# Designing a Helical Binder Against a Thioesterase Domain

The target is a thioesterase domain-containing protein from Pseudomonadota, and the sequence shown may be one domain of a longer chain. Proteins of this family typically cut thioester bonds, often in molecules carried by coenzyme A.

Target sequence: MPDEAAPAAPPGFVYVARAPFVNHVGPLFQAEHDAPGSMTLGIRVDTIHTNTMGFMHGGMIATVCDSAMARAAVFLLQRRTVTLRMALEYFDPVKKGDWLTARGRLVDQDGEVAHTECLVKVGDTLCARGTGVFRLLRKV

The binder is a small helical protein of 70 residues, and the starting design is the first parent sequence.

Starting binder sequence: SEDEKKLEELIKEAEEIVKKYKLSKEDKESLIYDAMLAKEQSPNDPKAALERFQRYVNKLIEKAKKKAAQ

The site on the target mixes oily and polar surface. V14, F75 and V140 offer greasy patches, Q30 and A31 lie on a strand, E32, H33 and D34 form a polar loop, and R18 and R71 bring positive charge. The binder meets it mostly with its second helix. There, Y33 hydrogen-bonds to target Q30 and to the backbone of target A31, L37 sits against V14, Q30 and E32, and E40 forms salt bridges with R18 and R71.

All structures and outcomes below are computed; none has been measured in a laboratory. Each candidate is judged against the parent sequence, which changes only when a candidate is predicted to do better.

## 1. Y33N/L37E

If we introduced Y33N/L37E, should we expect the binder to improve? No, expect a steep decline, so the parent sequence stays as it is. In the parent, binder Y33 hydrogen-bonds to target Q30 and the A31 backbone while its ring lies against E32, H33, D34, M39 and F75. Binder L37 rests on V14, Q30 and E32. With N33 and E37 the model no longer places the binder reliably, so no new contacts can be read. A likely reason is that both edits remove bulky, largely nonpolar side chains, though the pair cannot be separated.

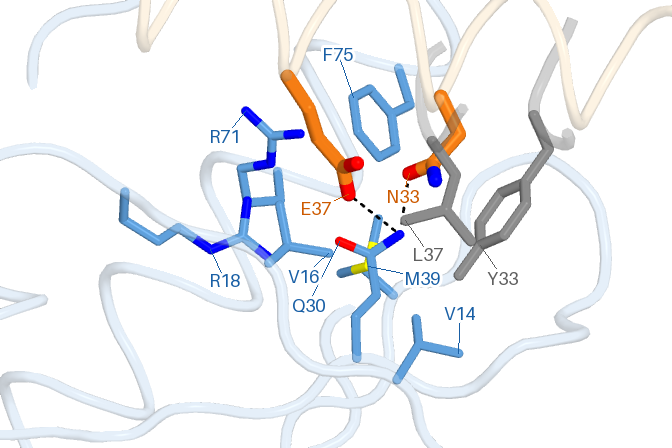
Close-up of Y33N/L37E with target residues including V14, Q30, M39 and F75; the old side chains are gray, the new ones orange and the target's residues blue. Each close-up shows one of several predicted models, with close polar atoms joined by dashes; only those that persist from model to model count as bonds in the text.

## 2. E29K/L37E/E40L/R52E

If E29K/L37E/E40L/R52E were made, would binding to the target suffer? Yes, binding would suffer badly by prediction, and the parent sequence is kept. Three of these positions are on helix 2: E29 against target P36, L37 against V14, Q30 and E32, and E40 paired with R18 and R71 while also touching F75. R52, on helix 3, only grazes V14 and E32. None of the four replacements has a dependable modelled position. Charge probably matters here, since L40 cannot pair with the target's arginines and E52 would sit near the acidic E32, but four edits at once leave the blame shared.

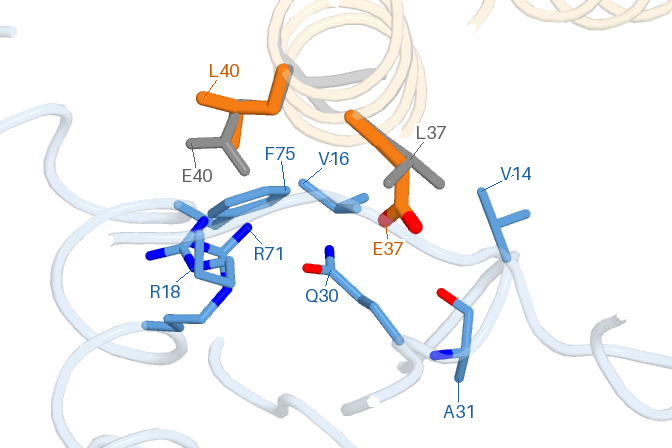
Close-up of E40L and L37E, laid onto the earlier design's pose, with target residues including V14, R18, Q30, R71 and F75.

## 3. L37I/E40V

Would L37I/E40V make the binder better? Probably not; it looks far worse, and the parent sequence carries on. L37I is a gentle swap, one oily side chain for another of the same size, at the spot facing target V14, Q30 and E32. E40V is more drastic, because valine has no charge to offer R18 and R71. The model finds no trustworthy arrangement for either new side chain. The lost charge is the plainer suspect, although the pair does not prove that I37 is harmless.

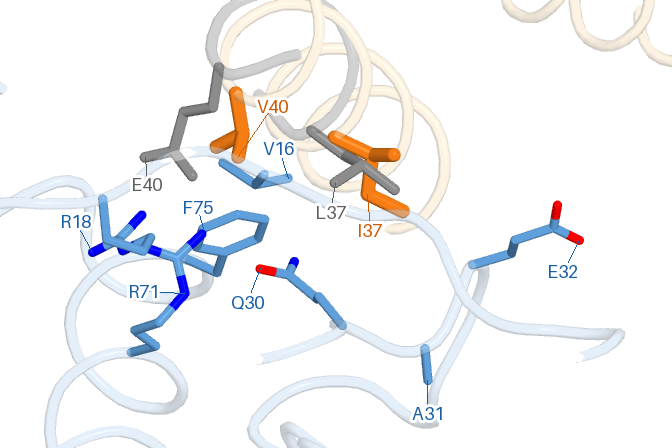
Close-up of L37I/E40V, laid onto the earlier design's pose, with target residues including R18, Q30, E32, R71 and F75.

## 4. E29D/Y33W/E40Q/N44Y

Does E29D/Y33W/E40Q/N44Y weaken the interaction between the binder and the target? Yes, it is predicted to weaken the interaction severely, so none of these edits is kept. E29 touches target P36, Y33 combines its hydrogen bonds to Q30 and A31 with broad ring contact, E40 pairs with R18 and R71, and N44 lies at the edge near A17. After the edits, the predicted placement cannot be relied on. W33 keeps an aromatic ring but lacks tyrosine's hydroxyl, and Q40 keeps polarity but lacks the charge. Losing that charge beside two arginines may be the heavier cost, though this mixture cannot settle it.

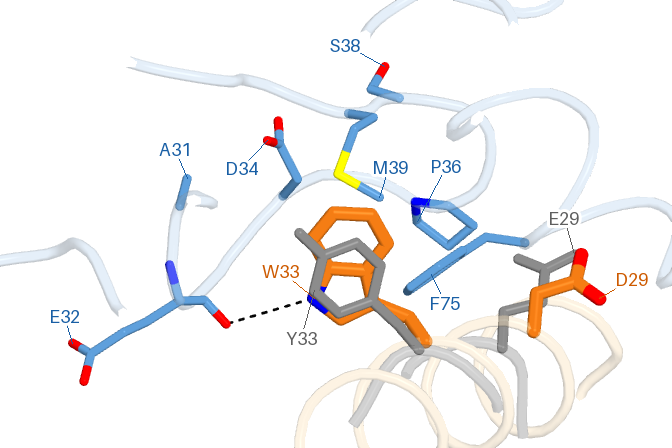
Close-up of Y33W and E29D with target residues including A31, E32, D34, P36, M39 and F75.

## 5. M36T/E40P

If we introduced M36T/E40P, should we expect the binder to improve? No, expect a marked decline, with the parent sequence unchanged. Binder M36 lies against target V74, F75 and V140, an oily patch, and E40 holds R18 and R71. The model cannot settle on a pose containing T36 and P40. Proline is a poor fit for the middle of a helix, so E40P may disturb the binder's own shape as well as removing the charge. M36T also gives up oily bulk, and its share of the loss is unknown.

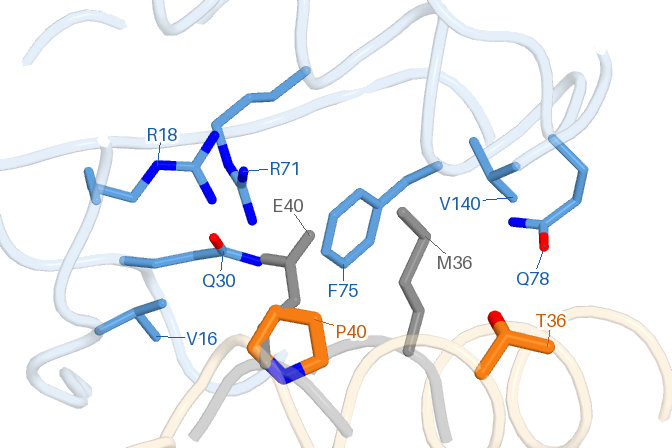
Close-up of E40P/M36T, laid onto the earlier design's pose, with target residues including R18, R71, F75 and V140.

## 6. D34S/L37R/Q41H/R52S

If D34S/L37R/Q41H/R52S were made, would binding to the target suffer? Yes, a large loss of binding is predicted, and the parent sequence remains. L37 and Q41 both sit against target V14, with L37 also reaching Q30 and E32. D34 has slight contact with E32 and H33, and R52 with V14 and E32. No firm contacts can be assigned to the replacements. R37 could in principle be drawn to acidic E32, but placing a charge against oily V14 is probably costly. The other three edits may contribute too.

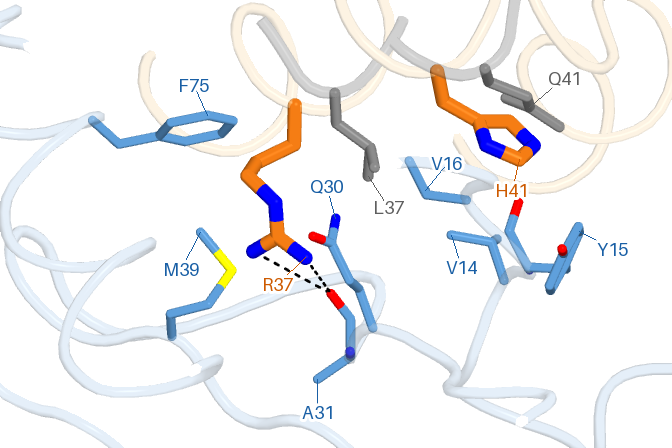
Close-up of L37R and Q41H with target residues including V14, Y15, Q30, A31 and F75.

## 7. L37A/E40N

Would L37A/E40N make the binder better? Probably not; it looks much worse, and the parent sequence is retained. Here L37, which covers target V14, Q30 and E32, shrinks to alanine, while E40, the partner of R18 and R71, becomes a neutral asparagine. The modelled interface is too uncertain to give contacts for A37 or N40. The likely cost is lost size at one position and lost charge at the other, in proportions this candidate cannot reveal.

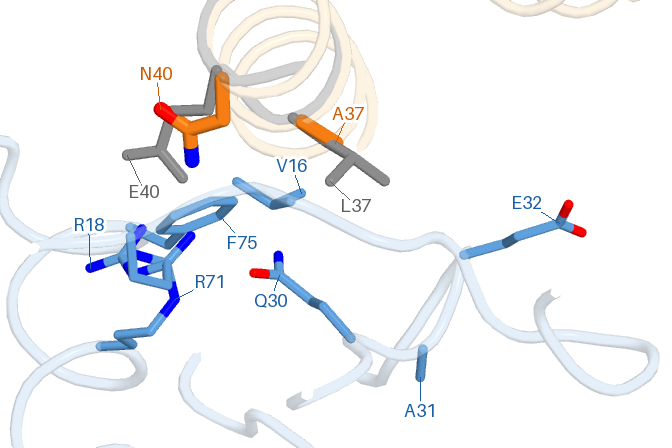
Close-up of E40N/L37A, laid onto the earlier design's pose, with target residues including R18, Q30, E32, R71 and F75.

## 8. Y33K/L37R/E40W/R52Q

Does Y33K/L37R/E40W/R52Q weaken the interaction between the binder and the target? Yes, the model expects it to weaken the interaction greatly, so the parent sequence stands. Y33 loses its aromatic ring, L37 its oily surface, and E40 its charge. R52, which lightly touches target V14 and E32, becomes neutral. The resulting pose is not one to trust. W40 could still offer a ring to target F75, but it cannot replace the salt bridges to R18 and R71, which is a plausible part of the loss.

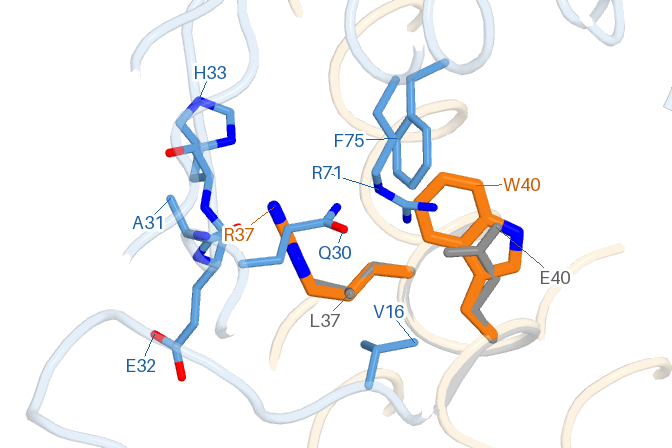
Close-up of E40W and L37R, laid onto the earlier design's pose, with target residues including V16, Q30, E32, R71 and F75.

## 9. I32M/D34Q

If we introduced I32M/D34Q, should we expect the binder to improve? Yes, a clear improvement is predicted, and both edits join the parent sequence. Binder I32 touches only target Q78, whereas M32 reaches L76 as well. D34 has little contact with E32 and H33, but the Q34 side chain hydrogen-bonds to the backbone of E32 and to H33. Y33 gives up its contact with H33 in exchange. Replacing an acid with a neutral amide beside the target's own acidic E32 probably helps, though the two edits were not tested apart.

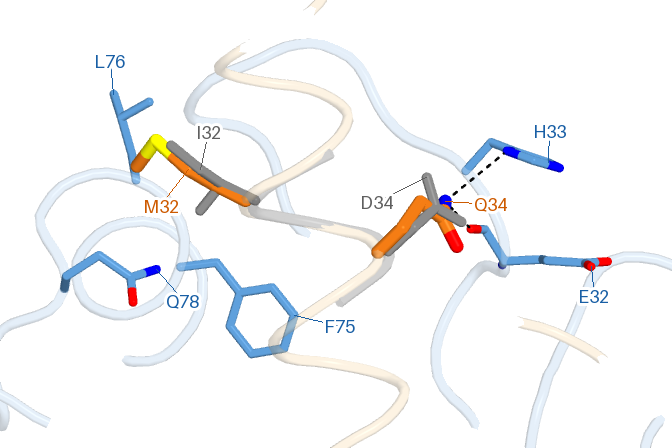
Close-up of I32M/D34Q with target residues E32, H33, F75, L76 and Q78.

## 10. E29Q/M36L

If E29Q/M36L were made, would binding to the target suffer? No, binding would actually improve, by a clear predicted margin, and both edits are carried forward. Q29 keeps the contacts E29 has in this parent, with target P36 and L76. L36 still covers F75 and V140 but lets go of V74. Elsewhere, binder R52 gains a salt bridge with target E32, while M32 loses L76. Direct contacts at the edited positions do not explain the gain. The new charge pair may contribute, but that is only an inference.

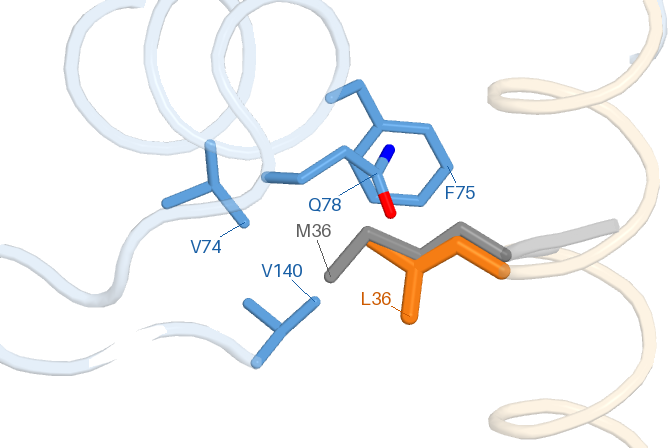
Close-up of M36L with target residues V74, F75, Q78 and V140.

## 11. Y33K/E40D

Would Y33K/E40D make the binder better? Probably not; it looks far worse, and the parent sequence holds. Y33 still bonds to target Q30 and the A31 backbone here and lies against D34, M39 and F75, while E40 pairs with R71 and touches F75. Neither K33 nor D40 gets a reliable position. D40 keeps the negative charge on a shorter side chain, so charge alone may not be enough. K33, however, gives up the aromatic ring at the same time, and the two effects are tangled.

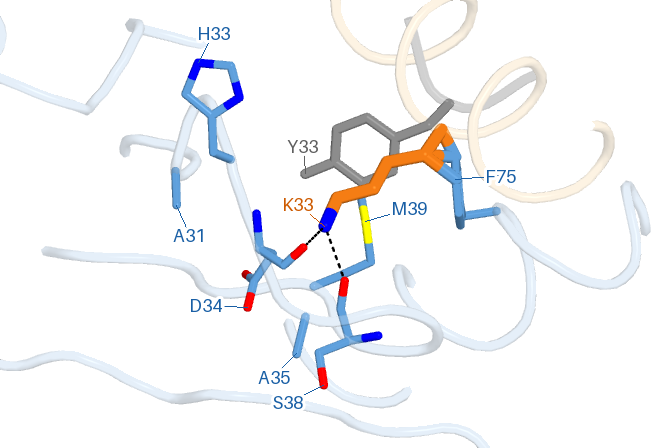
Close-up of Y33K with target residues including A31, D34, M39 and F75.

## 12. E40K/Q41E

Does E40K/Q41E weaken the interaction between the binder and the target? Yes, a severe weakening is predicted, and neither edit is adopted. E40 forms a salt bridge with target R71 and touches F75, and neighboring Q41 rests on V14. The model offers no convincing pose once they change. K40 would place positive charge near positive R71, so repulsion is a reasonable explanation. Q41E adds a charge beside oily V14, and its own effect stays hidden.

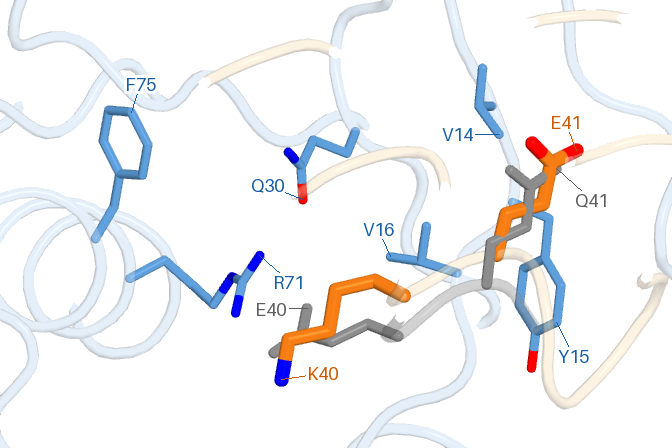
Close-up of E40K/Q41E with target residues including V14, Q30, R71 and F75.

## 13. M32I/Q34P/L36V/E40G

If we introduced M32I/Q34P/L36V/E40G, should we expect the binder to improve? No, expect a pronounced decline, leaving the parent sequence in place. M32 touches target Q78, Q34 hydrogen-bonds to the E32 backbone and to H33, L36 covers F75 and V140, and E40 pairs with R71. All four new side chains lack a credible placement. Proline and glycine both tend to destabilize helices, so Q34P and E40G may upset helix 2 itself. The milder oily swaps cannot be judged in this company.

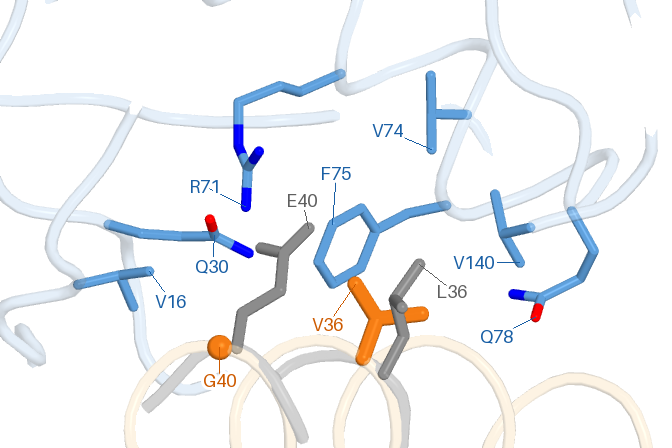
Close-up of E40G and L36V, laid onto the earlier design's pose, with target residues including R71, V74, F75 and V140.

## 14. M32Y/Y33V/L37G/N44W

If M32Y/Y33V/L37G/N44W were made, would binding to the target suffer? Yes, it would suffer heavily according to the model, and the parent sequence is unchanged. Y33 loses both its ring and its hydroxyl, and L37, which covers target V14, Q30 and F75, loses its whole side chain. M32 sits by Q78, and N44 is peripheral, near Y15 and A17. The predicted complex is too unsure to show what Y32 or W44 would touch. The loss of side-chain bulk at 33 and 37 is a likely cause, and added rings nearby do not visibly compensate.

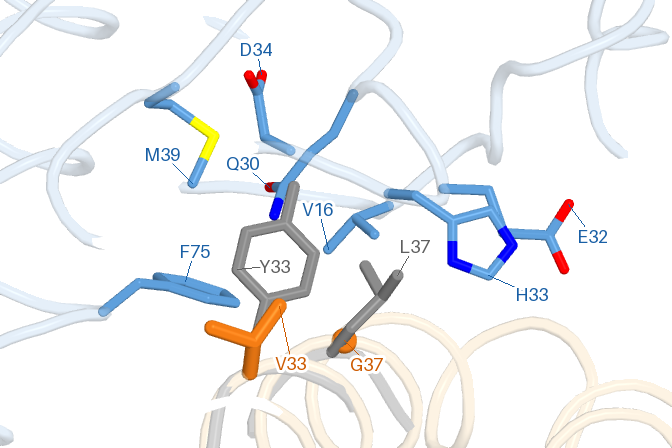
Close-up of Y33V and L37G, laid onto the earlier design's pose, with target residues including Q30, E32, D34, M39 and F75.

## 15. S30I/S42L/P43K/P46A

Would S30I/S42L/P43K/P46A make the binder better? Probably, yes; a clear gain is predicted, and all four edits enter the parent sequence. None of the original residues has lasting contact with the target. Afterward I30 lightly meets target P36, and the other three still touch nothing steadily. Binder E26 gains contact with P36, but Q34 loses its hydrogen bond to H33 and R52 its salt bridge with E32. The contacts therefore do not account for the improvement, and no single edit can claim it.

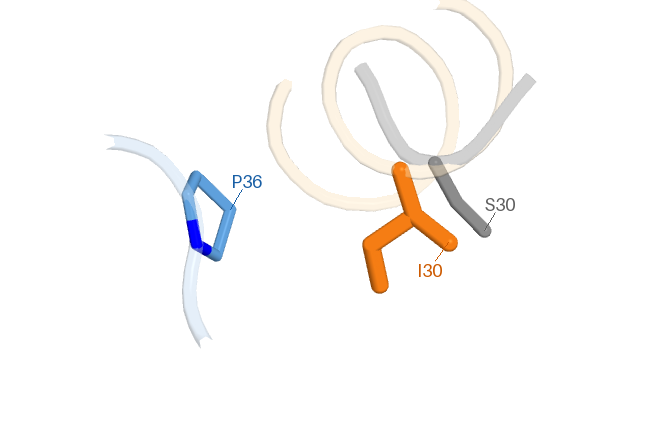
Close-up of S30I with target residue P36.

## 16. Q34M/E40K/Q41L/D45H

Does Q34M/E40K/Q41L/D45H weaken the interaction between the binder and the target? Yes, the model expects a drastic weakening, so the parent sequence is kept. Q34 hydrogen-bonds to the backbone of target E32, E40 pairs with R71 and touches V16 and F75, and Q41 rests on V14. D45, in a loop, has no steady contact. The replacements yield no pose worth interpreting. As before, K40 would face R71 with like charge, a probable source of trouble. Q41L might suit oily V14, but that cannot be seen here.

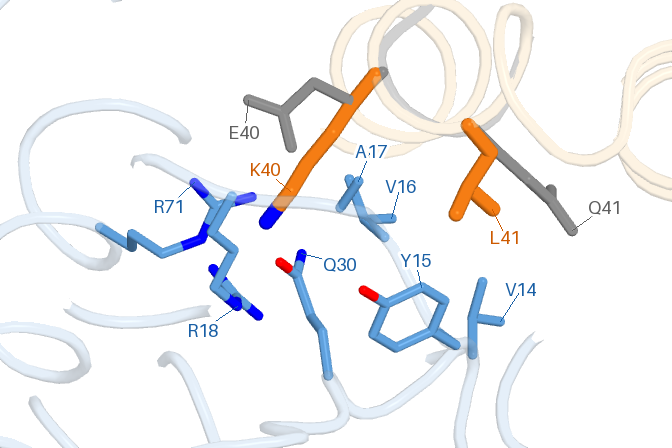
Close-up of E40K and Q41L, laid onto the earlier design's pose, with target residues including V14, V16, R18 and R71.

## 17. Q29V/R52Y

If we introduced Q29V/R52Y, should we expect the binder to improve? No, expect a sharp decline, and the parent sequence is not altered. Q29 touches target P36 and L76, and R52 on helix 3 lies against E32. Neither V29 nor Y52 is confidently placed. Y52 gives up a positive charge near the target's acidic E32, which may hurt, while V29 is smaller than glutamine. The candidate does not show which change matters more.

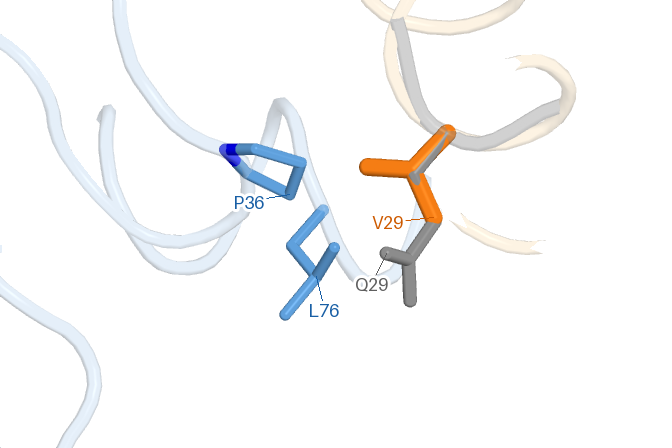
Close-up of Q29V, laid onto the earlier design's pose, with target residues P36 and L76.

## The best design and what this target wants

The best design is the parent sequence left standing after these comparisons. It carries E29Q, S30I, I32M, D34Q, M36L, S42L, P43K and P46A, and is predicted to be far better than the starting design.

Best binder sequence: SEDEKKLEELIKEAEEIVKKYKLSKEDKQILMYQALLAKEQLKNDAKAALERFQRYVNKLIEKAKKKAAQ

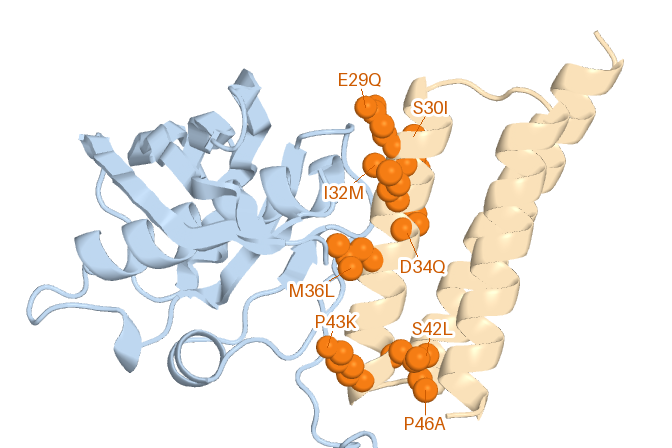
The whole final complex, with the target pale blue, the binder pale orange and the side chains that differ from the start shown as orange spheres.

The predictions favor a binder that keeps the center of helix 2 intact. Position 33 wants tyrosine, which joins hydrogen bonds to target Q30 and A31 with ring contact to D34, M39 and F75; asparagine, lysine, valine and tryptophan all appear only in failing candidates. Position 37 wants leucine against V14 and Q30. Charged or smaller replacements fare badly, and even isoleucine fails, though alongside E40V. Position 40 wants glutamate, facing R71 with V16 and F75 nearby. Neutral, oily, reversed and shortened versions all sit in losing candidates, but never alone, so the case is strong without being isolated.

Around this core there is more room. Position 34 favors glutamine, which can bond to the E32 backbone without adding negative charge. Position 36 favors an oily side chain against F75 and V140, with leucine part of an improved candidate. Glutamine at 29 and methionine at 32 also arrive with gains. Glutamine at 41 and arginine at 52 are best left alone for now, since every candidate changing them declines, always with other edits.

What to avoid is positive charge facing R71, charge against V14, and proline or glycine within helix 2. Edits away from the contact surface can still accompany a predicted gain, as at 42, 43 and 46, even when the contacts do not say why. Testing single edits at 33, 37 and 40 would be the clearest way to separate their effects.